# Side-chain swaps in a minibinder against ribonuclease VapC

Target, ribonuclease VapC from Azospirillaceae: MRVVLDASVAIKLATTEPDSYRAQPLVYCGLHAPDLMFAEITNIIWKKQARGDLTAELGQQALDALSSLRLTVTPSRDLMGMALELASARSHPAYDMFYVALAVRSGIPLITADTRLVGRIRALSPTPSWAYLITPLAEFQPG

Starting binder, 64 residues: MDKELAKLLARFLSIRLQQKYGKKPSKEFVDKAVERFEKSDGSPEDLPKVVEELVEEFKEELKQ

Folding the sequences together gives this model.
Amino acid sequence: MRVVLDASVAIKLATTEPDSYRAQPLVYCGLHAPDLMFAEITNIIWKKQARGDLTAELGQQALDALSSLRLTVTPSRDLMGMALELASARSHPAYDMFYVALAVRSGIPLITADTRLVGRIRALSPTPSWAYLITPLAEFQPG
Amino acid sequence: MDKELAKLLARFLSIRLQQKYGKKPSKEFVDKAVERFEKSDGSPEDLPKVVEELVEEFKEELKQ
Repeated sequence: MRVVLDASVAIKLATTEPDSYRAQPLVYCGLHAPDLMFAEITNIIWKKQARGDLTAELGQQALDALSSLRLTVTPSRDLMGMALELASARSHPAYDMFYVALAVRSGIPLITADTRLVGRIRALSPTPSWAYLITPLAEFQPG
Repeated sequence: MDKELAKLLARFLSIRLQQKYGKKPSKEFVDKAVERFEKSDGSPEDLPKVVEELVEEFKEELKQ
């Protein structure tokens, strides 16, 4: 099974969050991501360190472990046209739309912990034909 | 699962355990975790159970 991984779900592999156990089976999937995911992961880890939720040492260990994931990485340059089109149609922040664009273009589900993103897409009228690809982590069932 | 994926899962678990409990898992614990993950089929039924068992074993080792 192939999935598009977002940064908020990727971080649950390497740090403790209440729902981290839901992300564990994803390591068995064919993982895809836009290259901007690495910048977002770095920012999330920095924020956790700034809050005192991670030491500098553990933050670096988390980055190193996440860099070892076998990922099929798509350059964000290849996605930006579709991402902008999607963002404009919905008044969404463009960053989220890079992940949506990758999922839609490739026909691969996006697994996301952002329930507001999922809710906004499912509430579109008419509902986009690709809305079924946007899968909340809580509903993810590998296999 | 393959050995390299099992090692990565053990690294992830070790980071999470150190974050949550404040103590770095021993080399012996990490080696045990790799073996347990290698034996797992990675299914949604088995993998969380393996992780839960390893967490409980780590917590017991902290009580020494």

Binder helix 1 lies across target L13–T16, V27, Y28 and the stretch from D53 to L69, while helix 3 reaches target Q24 and P142. All structures and binding outcomes here come from computation, with no experiment behind them. Each mutant is built from and compared with the parent sequence, the best design at that point.

## Mutant 1: R11N/F12W

Binder R11 touches target A65 and hydrogen-bonds to S68, while F12 sits among target L13, A14, A65, L66 and L69. The predicted loss is large. The binder adopts a different pose, with N11 bonding to target E85 and W12 meeting D78, M82 and R105. Tryptophan may be too bulky for the original pocket.

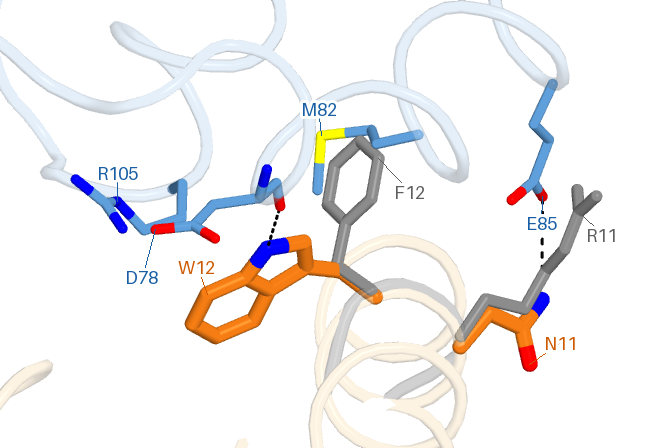
R11N/F12W near target D78, M82, E85 and R105 (blue), with the old binder laid onto the new pose, old side chains gray and new ones orange. Each close-up shows one of several predicted models, with close polar atoms joined by dashes; the text goes by what most predictions agree on, which may be fewer bonds.

## Mutant 2: R16E/L47V

Binder R16 hydrogen-bonds to the target's L13 backbone and contacts T15 and T16; binder L47 rests on target Q24. This mutant ranks far lower. No reliable placement emerges, but one possible cause is that glutamate cannot donate arginine's hydrogen bond to a backbone carbonyl.

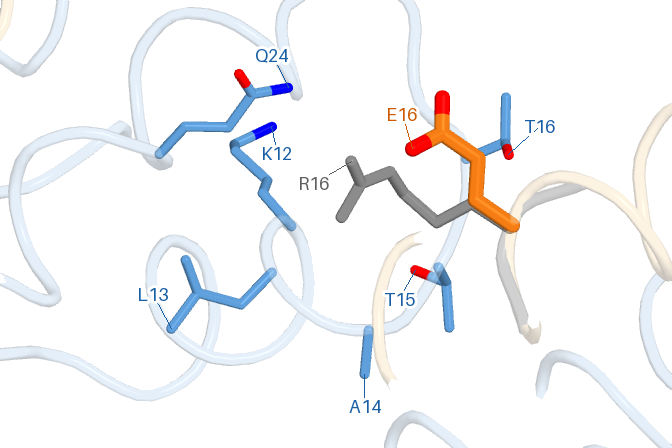
R16E laid onto the earlier pose, beside target K12–T16 and Q24.

## Mutant 3: P48K/V51T

In binder helix 3, P48 grazes target Q24 and V51 leans against it. The pair brings a predicted gain and becomes the parent sequence. K48 lies against target Y21, and both T51 and binder R16 now hydrogen-bond to target Q24. The aromatic contact and the polar partners for that amide could each contribute.

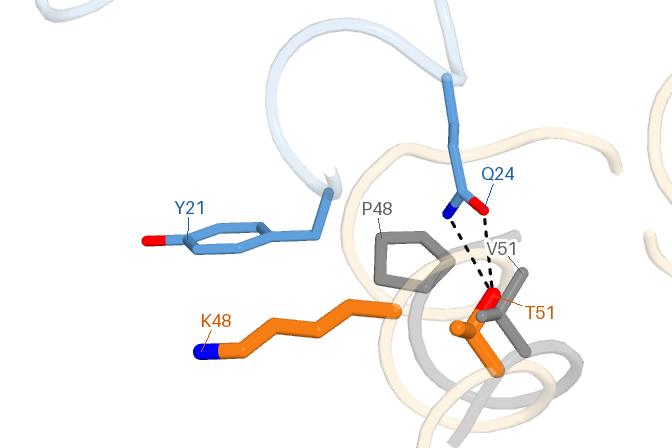
P48K/V51T with target Y21 and Q24.

## Mutant 4: M1S/F12W

Binder M1 touches target Y28, and F12 fills the hydrophobic pocket. The mutant is predicted to bind much more weakly. S1 holds no lasting contact, while W12 reaches target V27 but leaves A65 and L66. The larger ring probably seats poorly, though losing methionine may also matter.

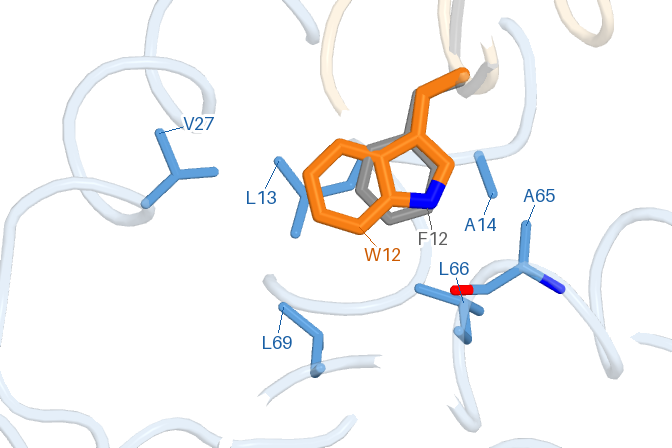
F12W among target L13, A14, V27, A65, L66 and L69.

## Mutant 5: L47F/T51V

Binder L47 covers target Q24, P25 and Y28, and T51 hydrogen-bonds to Q24. The mutant ranks lower. F47 keeps the same partners, whereas V51 has no stable contact. The missing threonine hydroxyl is a plausible cause, but the swaps are not separated.

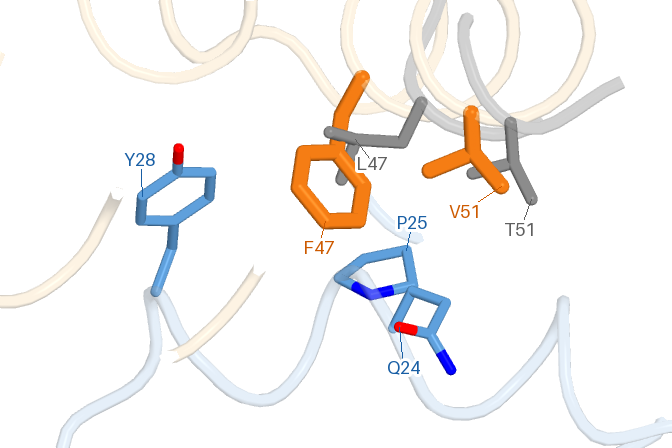
L47F/T51V against target Q24, P25 and Y28.

## Mutant 6: L9F/I15V

On binder helix 1, L9 meets target Q24, V27 and Y28, and I15 meets target Q61. A large predicted loss follows. Both positions keep their partners, and V15 adds target A62, but binder R16 loses target S20 and Q24. The harm may be indirect, through a disturbed fit around Q24.

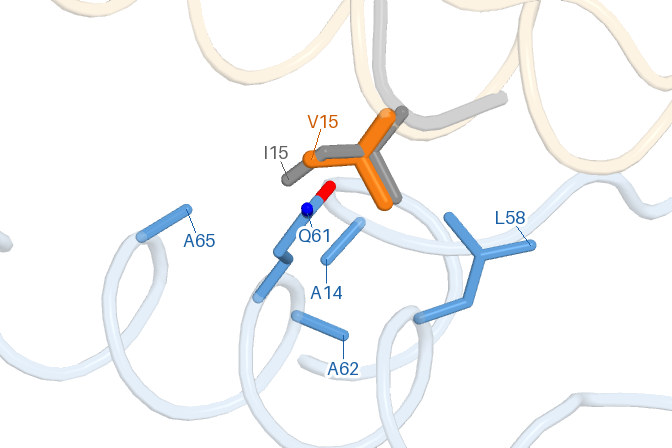
I15V near target L58, Q61, A62 and A65.

## Mutant 7: D2G/L8K

Binder D2, in the N-terminal loop, has no regular partner, and L8 touches target L69. The ranking is essentially unchanged, so the parent sequence stays. K8 hydrogen-bonds to the target's S68 backbone as binder R11 releases S68, perhaps an even trade.

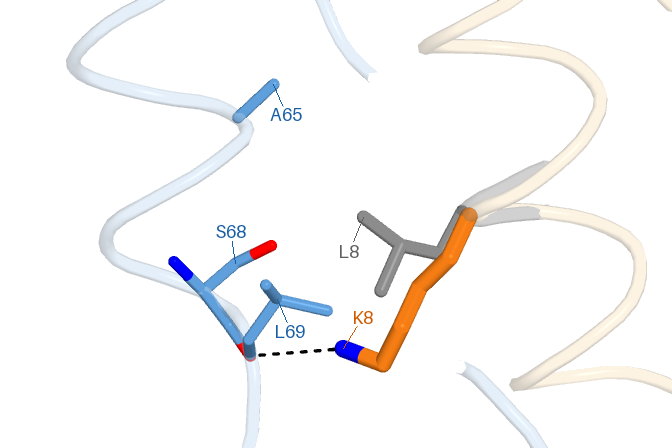
L8K beside target A65, S68 and L69.

## Mutant 8: Q18E

Binder Q18, late in helix 1, rests on target L58. Predicted binding holds level, and the swap is not kept. E18 makes the same contact, suggesting that shape matters more than charge here. Binder R11 again loses its bond to target S68 without evident cost.

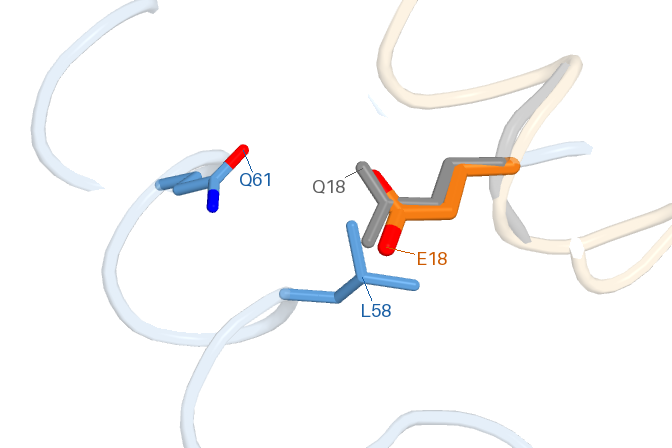
Q18E with target L58 and Q61.

## Mutant 9: F12T/I15L

Binder F12 bridges target L13 and A14 to A65, L66 and L69, with I15 nearby on target Q61. This pair ranks far below the parent sequence. L15 retains Q61, but T12 reaches only L13 and A14. Threonine is probably too small and polar to fill the pocket.

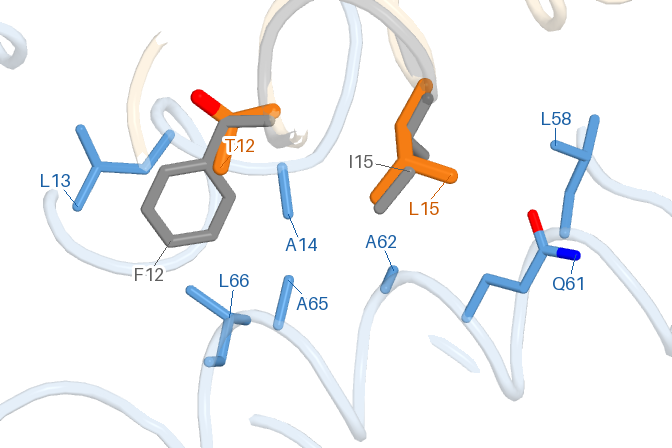
F12T/I15L among target L13, A14, Q61, A65 and L66.

## Mutant 10: R16I/L47F

Binder R16 engages target L13, T15, T16, S20 and Q24, while L47 covers target Q24, P25 and Y28. Predicted binding is much weaker. F47 preserves its contacts, but I16 only leans on target A14 and T15, and binder Q19 stops packing against T15 and T16. The lost arginine hydrogen bonds seem the likelier cause.

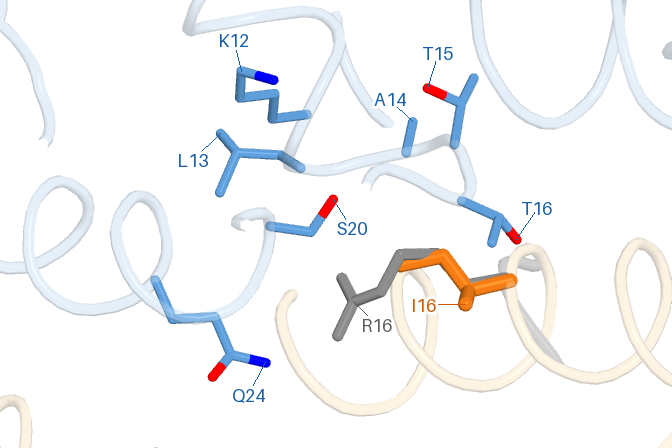
R16I beside target K12–T16, S20 and Q24.

## Mutant 11: D2E/L9V

Binder D2 lacks a lasting contact, and L9 touches target Q24, V27 and Y28. The result is roughly a tie, leaving the parent sequence in place. V9 keeps only V27, but binder L5 gains target V27 and L8 gains target A65 and S68, which may compensate. R16 loses target S20 and Q24 here too, so that loss alone cannot explain mutant 6.

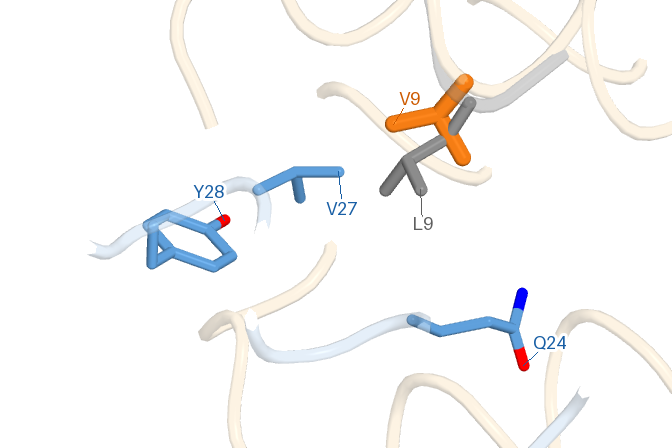
L9V against target Q24, V27 and Y28.

## Mutant 12: R11F/T51Q

Binder R11 lies along target D64 and A65 and hydrogen-bonds to S68; binder T51 bonds to target Q24. The swaps give a large predicted loss. The binder cannot be placed with confidence, so contacts offer no explanation and neither swap can be singled out.

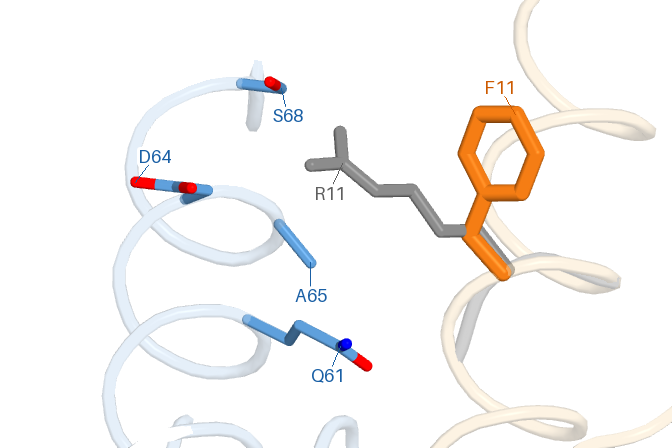
R11F near target Q61, D64, A65 and S68.

## Mutant 13: L9W/F12Y

Binder L9 sits on target Q24, V27 and Y28, one turn from F12 in its pocket. The mutant ranks far lower. Its pose is uncertain, so crowding by tryptophan and burial of the tyrosine hydroxyl are only guesses at the cause.

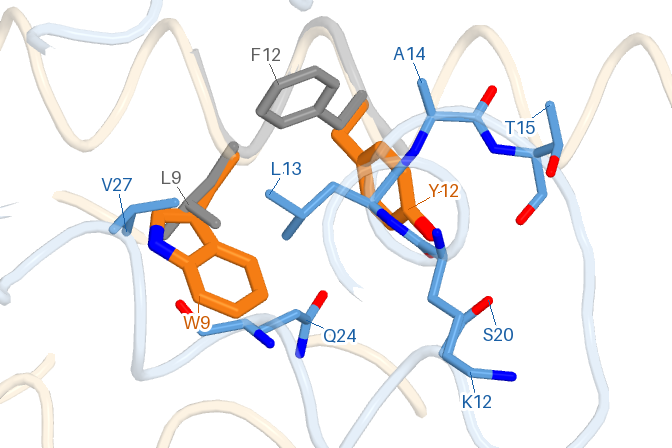
L9W/F12Y laid onto the earlier pose, near target L13, A14, Q24 and V27.

## Mutant 14: L5G

Binder L5, early in helix 1, presses against target Y28. The mutant is predicted to bind more tightly and becomes the parent sequence. G5 itself only brushes the target, but the backbone of binder A6 now hydrogen-bonds to Y28, and binder L8 and F12 reach target V27. Although glycine usually destabilizes helices, removing the side chain apparently lets this one settle closer.

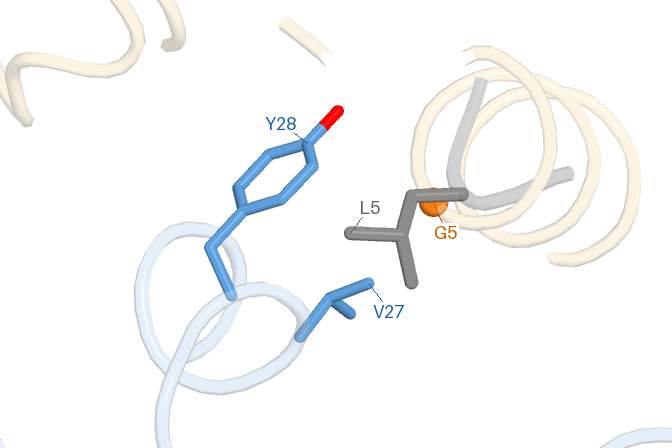
L5G beside target V27 and Y28.

## Mutant 15: M1A/L47Q

Binder M1 touches target Y28, and L47 spans target Q24, P25 and Y28. The ranking hardly moves, and the parent sequence stays. A1 keeps Y28, joined by binder D2. Q47 gives up Y28 for a hydrogen bond to Q24, and binder F12 loses target V27, so gains and losses may cancel.

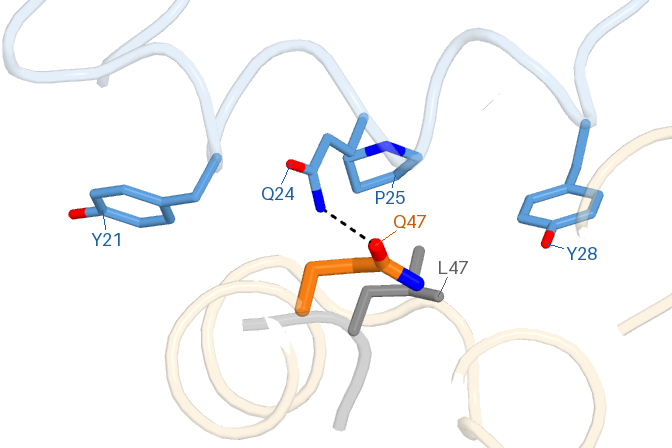
L47Q with target Y21, Q24, P25 and Y28.

## Mutant 16: E35S/P44V

Binder E35, in helix 2, has no consistent target partner; P44, in helix 3, touches target P25 and P142. There is no clear predicted change, and the mutant is set aside. V44 exchanges P142 for Y21, while binder L47 loses target Y28 and Q19 loses packing on target T16, possibly offsetting the new contact.

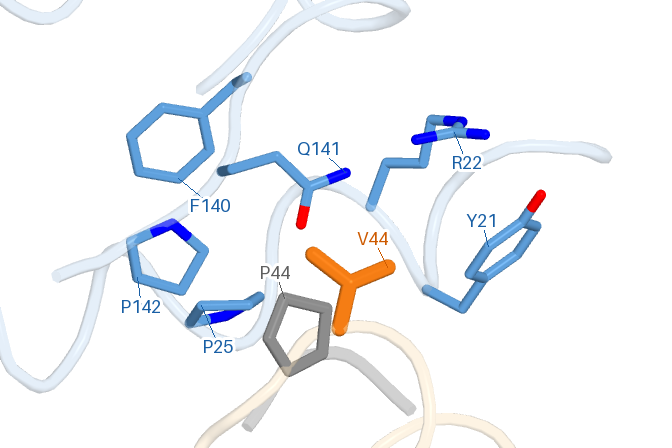
P44V near target Y21, R22, P25 and P142.

## Mutant 17: R16E

Binder R16 hydrogen-bonds to the target's L13 backbone and to Q24, and lies against T15, T16 and S20. This single swap causes a large predicted loss. E16 holds only a bond to T16, and binder L8 and F12 slip off target V27. The site appears to need a long hydrogen-bond donor, consistent with mutants 2 and 10.

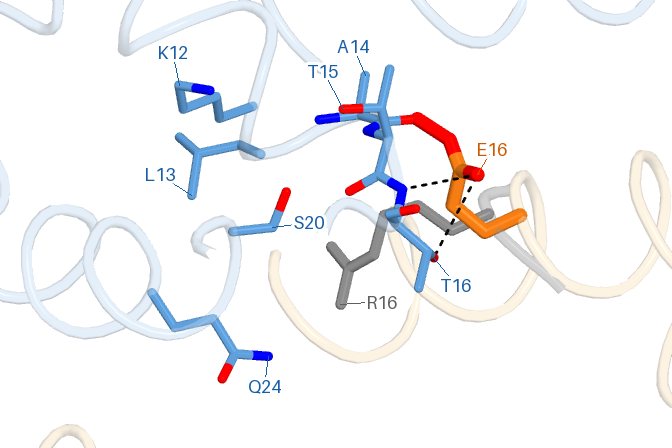
R16E beside target K12–T16, S20 and Q24.

## Mutant 18: P44V/L47Q

Binder P44 contacts target P25 and P142, and L47 contacts target Q24, P25 and Y28. The pair ranks higher and is carried forward. V44 settles on target Y21 and R22, Q47 hydrogen-bonds to Q24 while retaining P25, and binder D2 picks up Y28. Each swap appears earlier in a neutral mutant, so they may cooperate in seating helix 3.

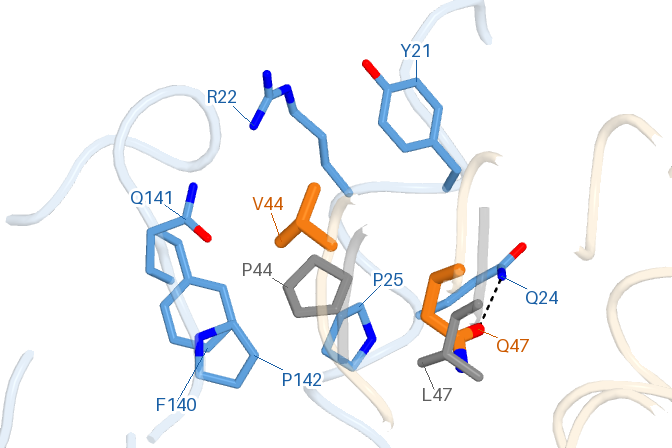
P44V/L47Q among target Y21, R22, Q24, P25 and P142.

## The final design

The best design is mutant 18, which carries L5G/P44V/L47Q/P48K/V51T. It ranks far above the start, and its interface is predicted with confidence.

Final sequence: MDKEGAKLLARFLSIRLQQKYGKKPSKEFVDKAVERFEKSDGSVEDQKKVTEELVEEFKEELKQ

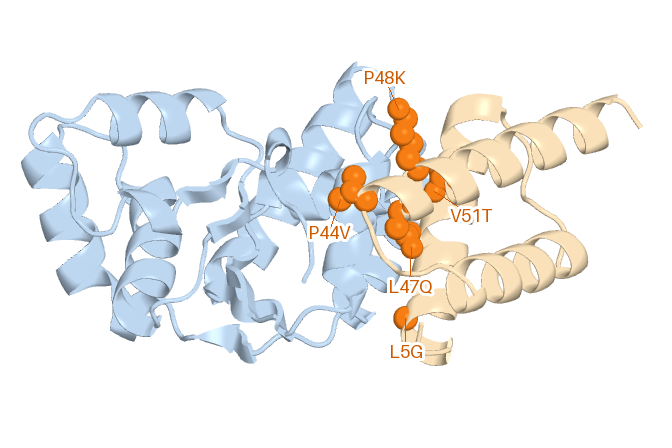
The final complex, with the target pale blue, the binder pale orange and side chains that differ from the start as orange spheres.

## What this target wants from a binder

The predictions favor two anchors on binder helix 1: phenylalanine at 12 for the pocket of target L13, A14, A65, L66 and L69, and arginine at 16 for the target's L13 backbone and Q24. Binder Q19, never varied, adds hydrogen bonds to target T16 and D53. Glycine is favored over leucine at binder position 5, beside target Y28.

On helix 3, the favored combination offers target Q24 polar partners, Q47 and T51, while V44 and K48 pack against target Y21. Binder positions 1, 2, 8, 18 and 35 tolerate the swaps tried, as does valine at 9.

The predictions argue most directly against glutamate at binder position 16. Isoleucine there, tryptophan, tyrosine or threonine at 12, aromatics at 9, and replacements of R11 or I15 also accompany large predicted losses, and mutants carrying L47F, T51V or T51Q rank lower. These also look best avoided, although each is seen only alongside another swap.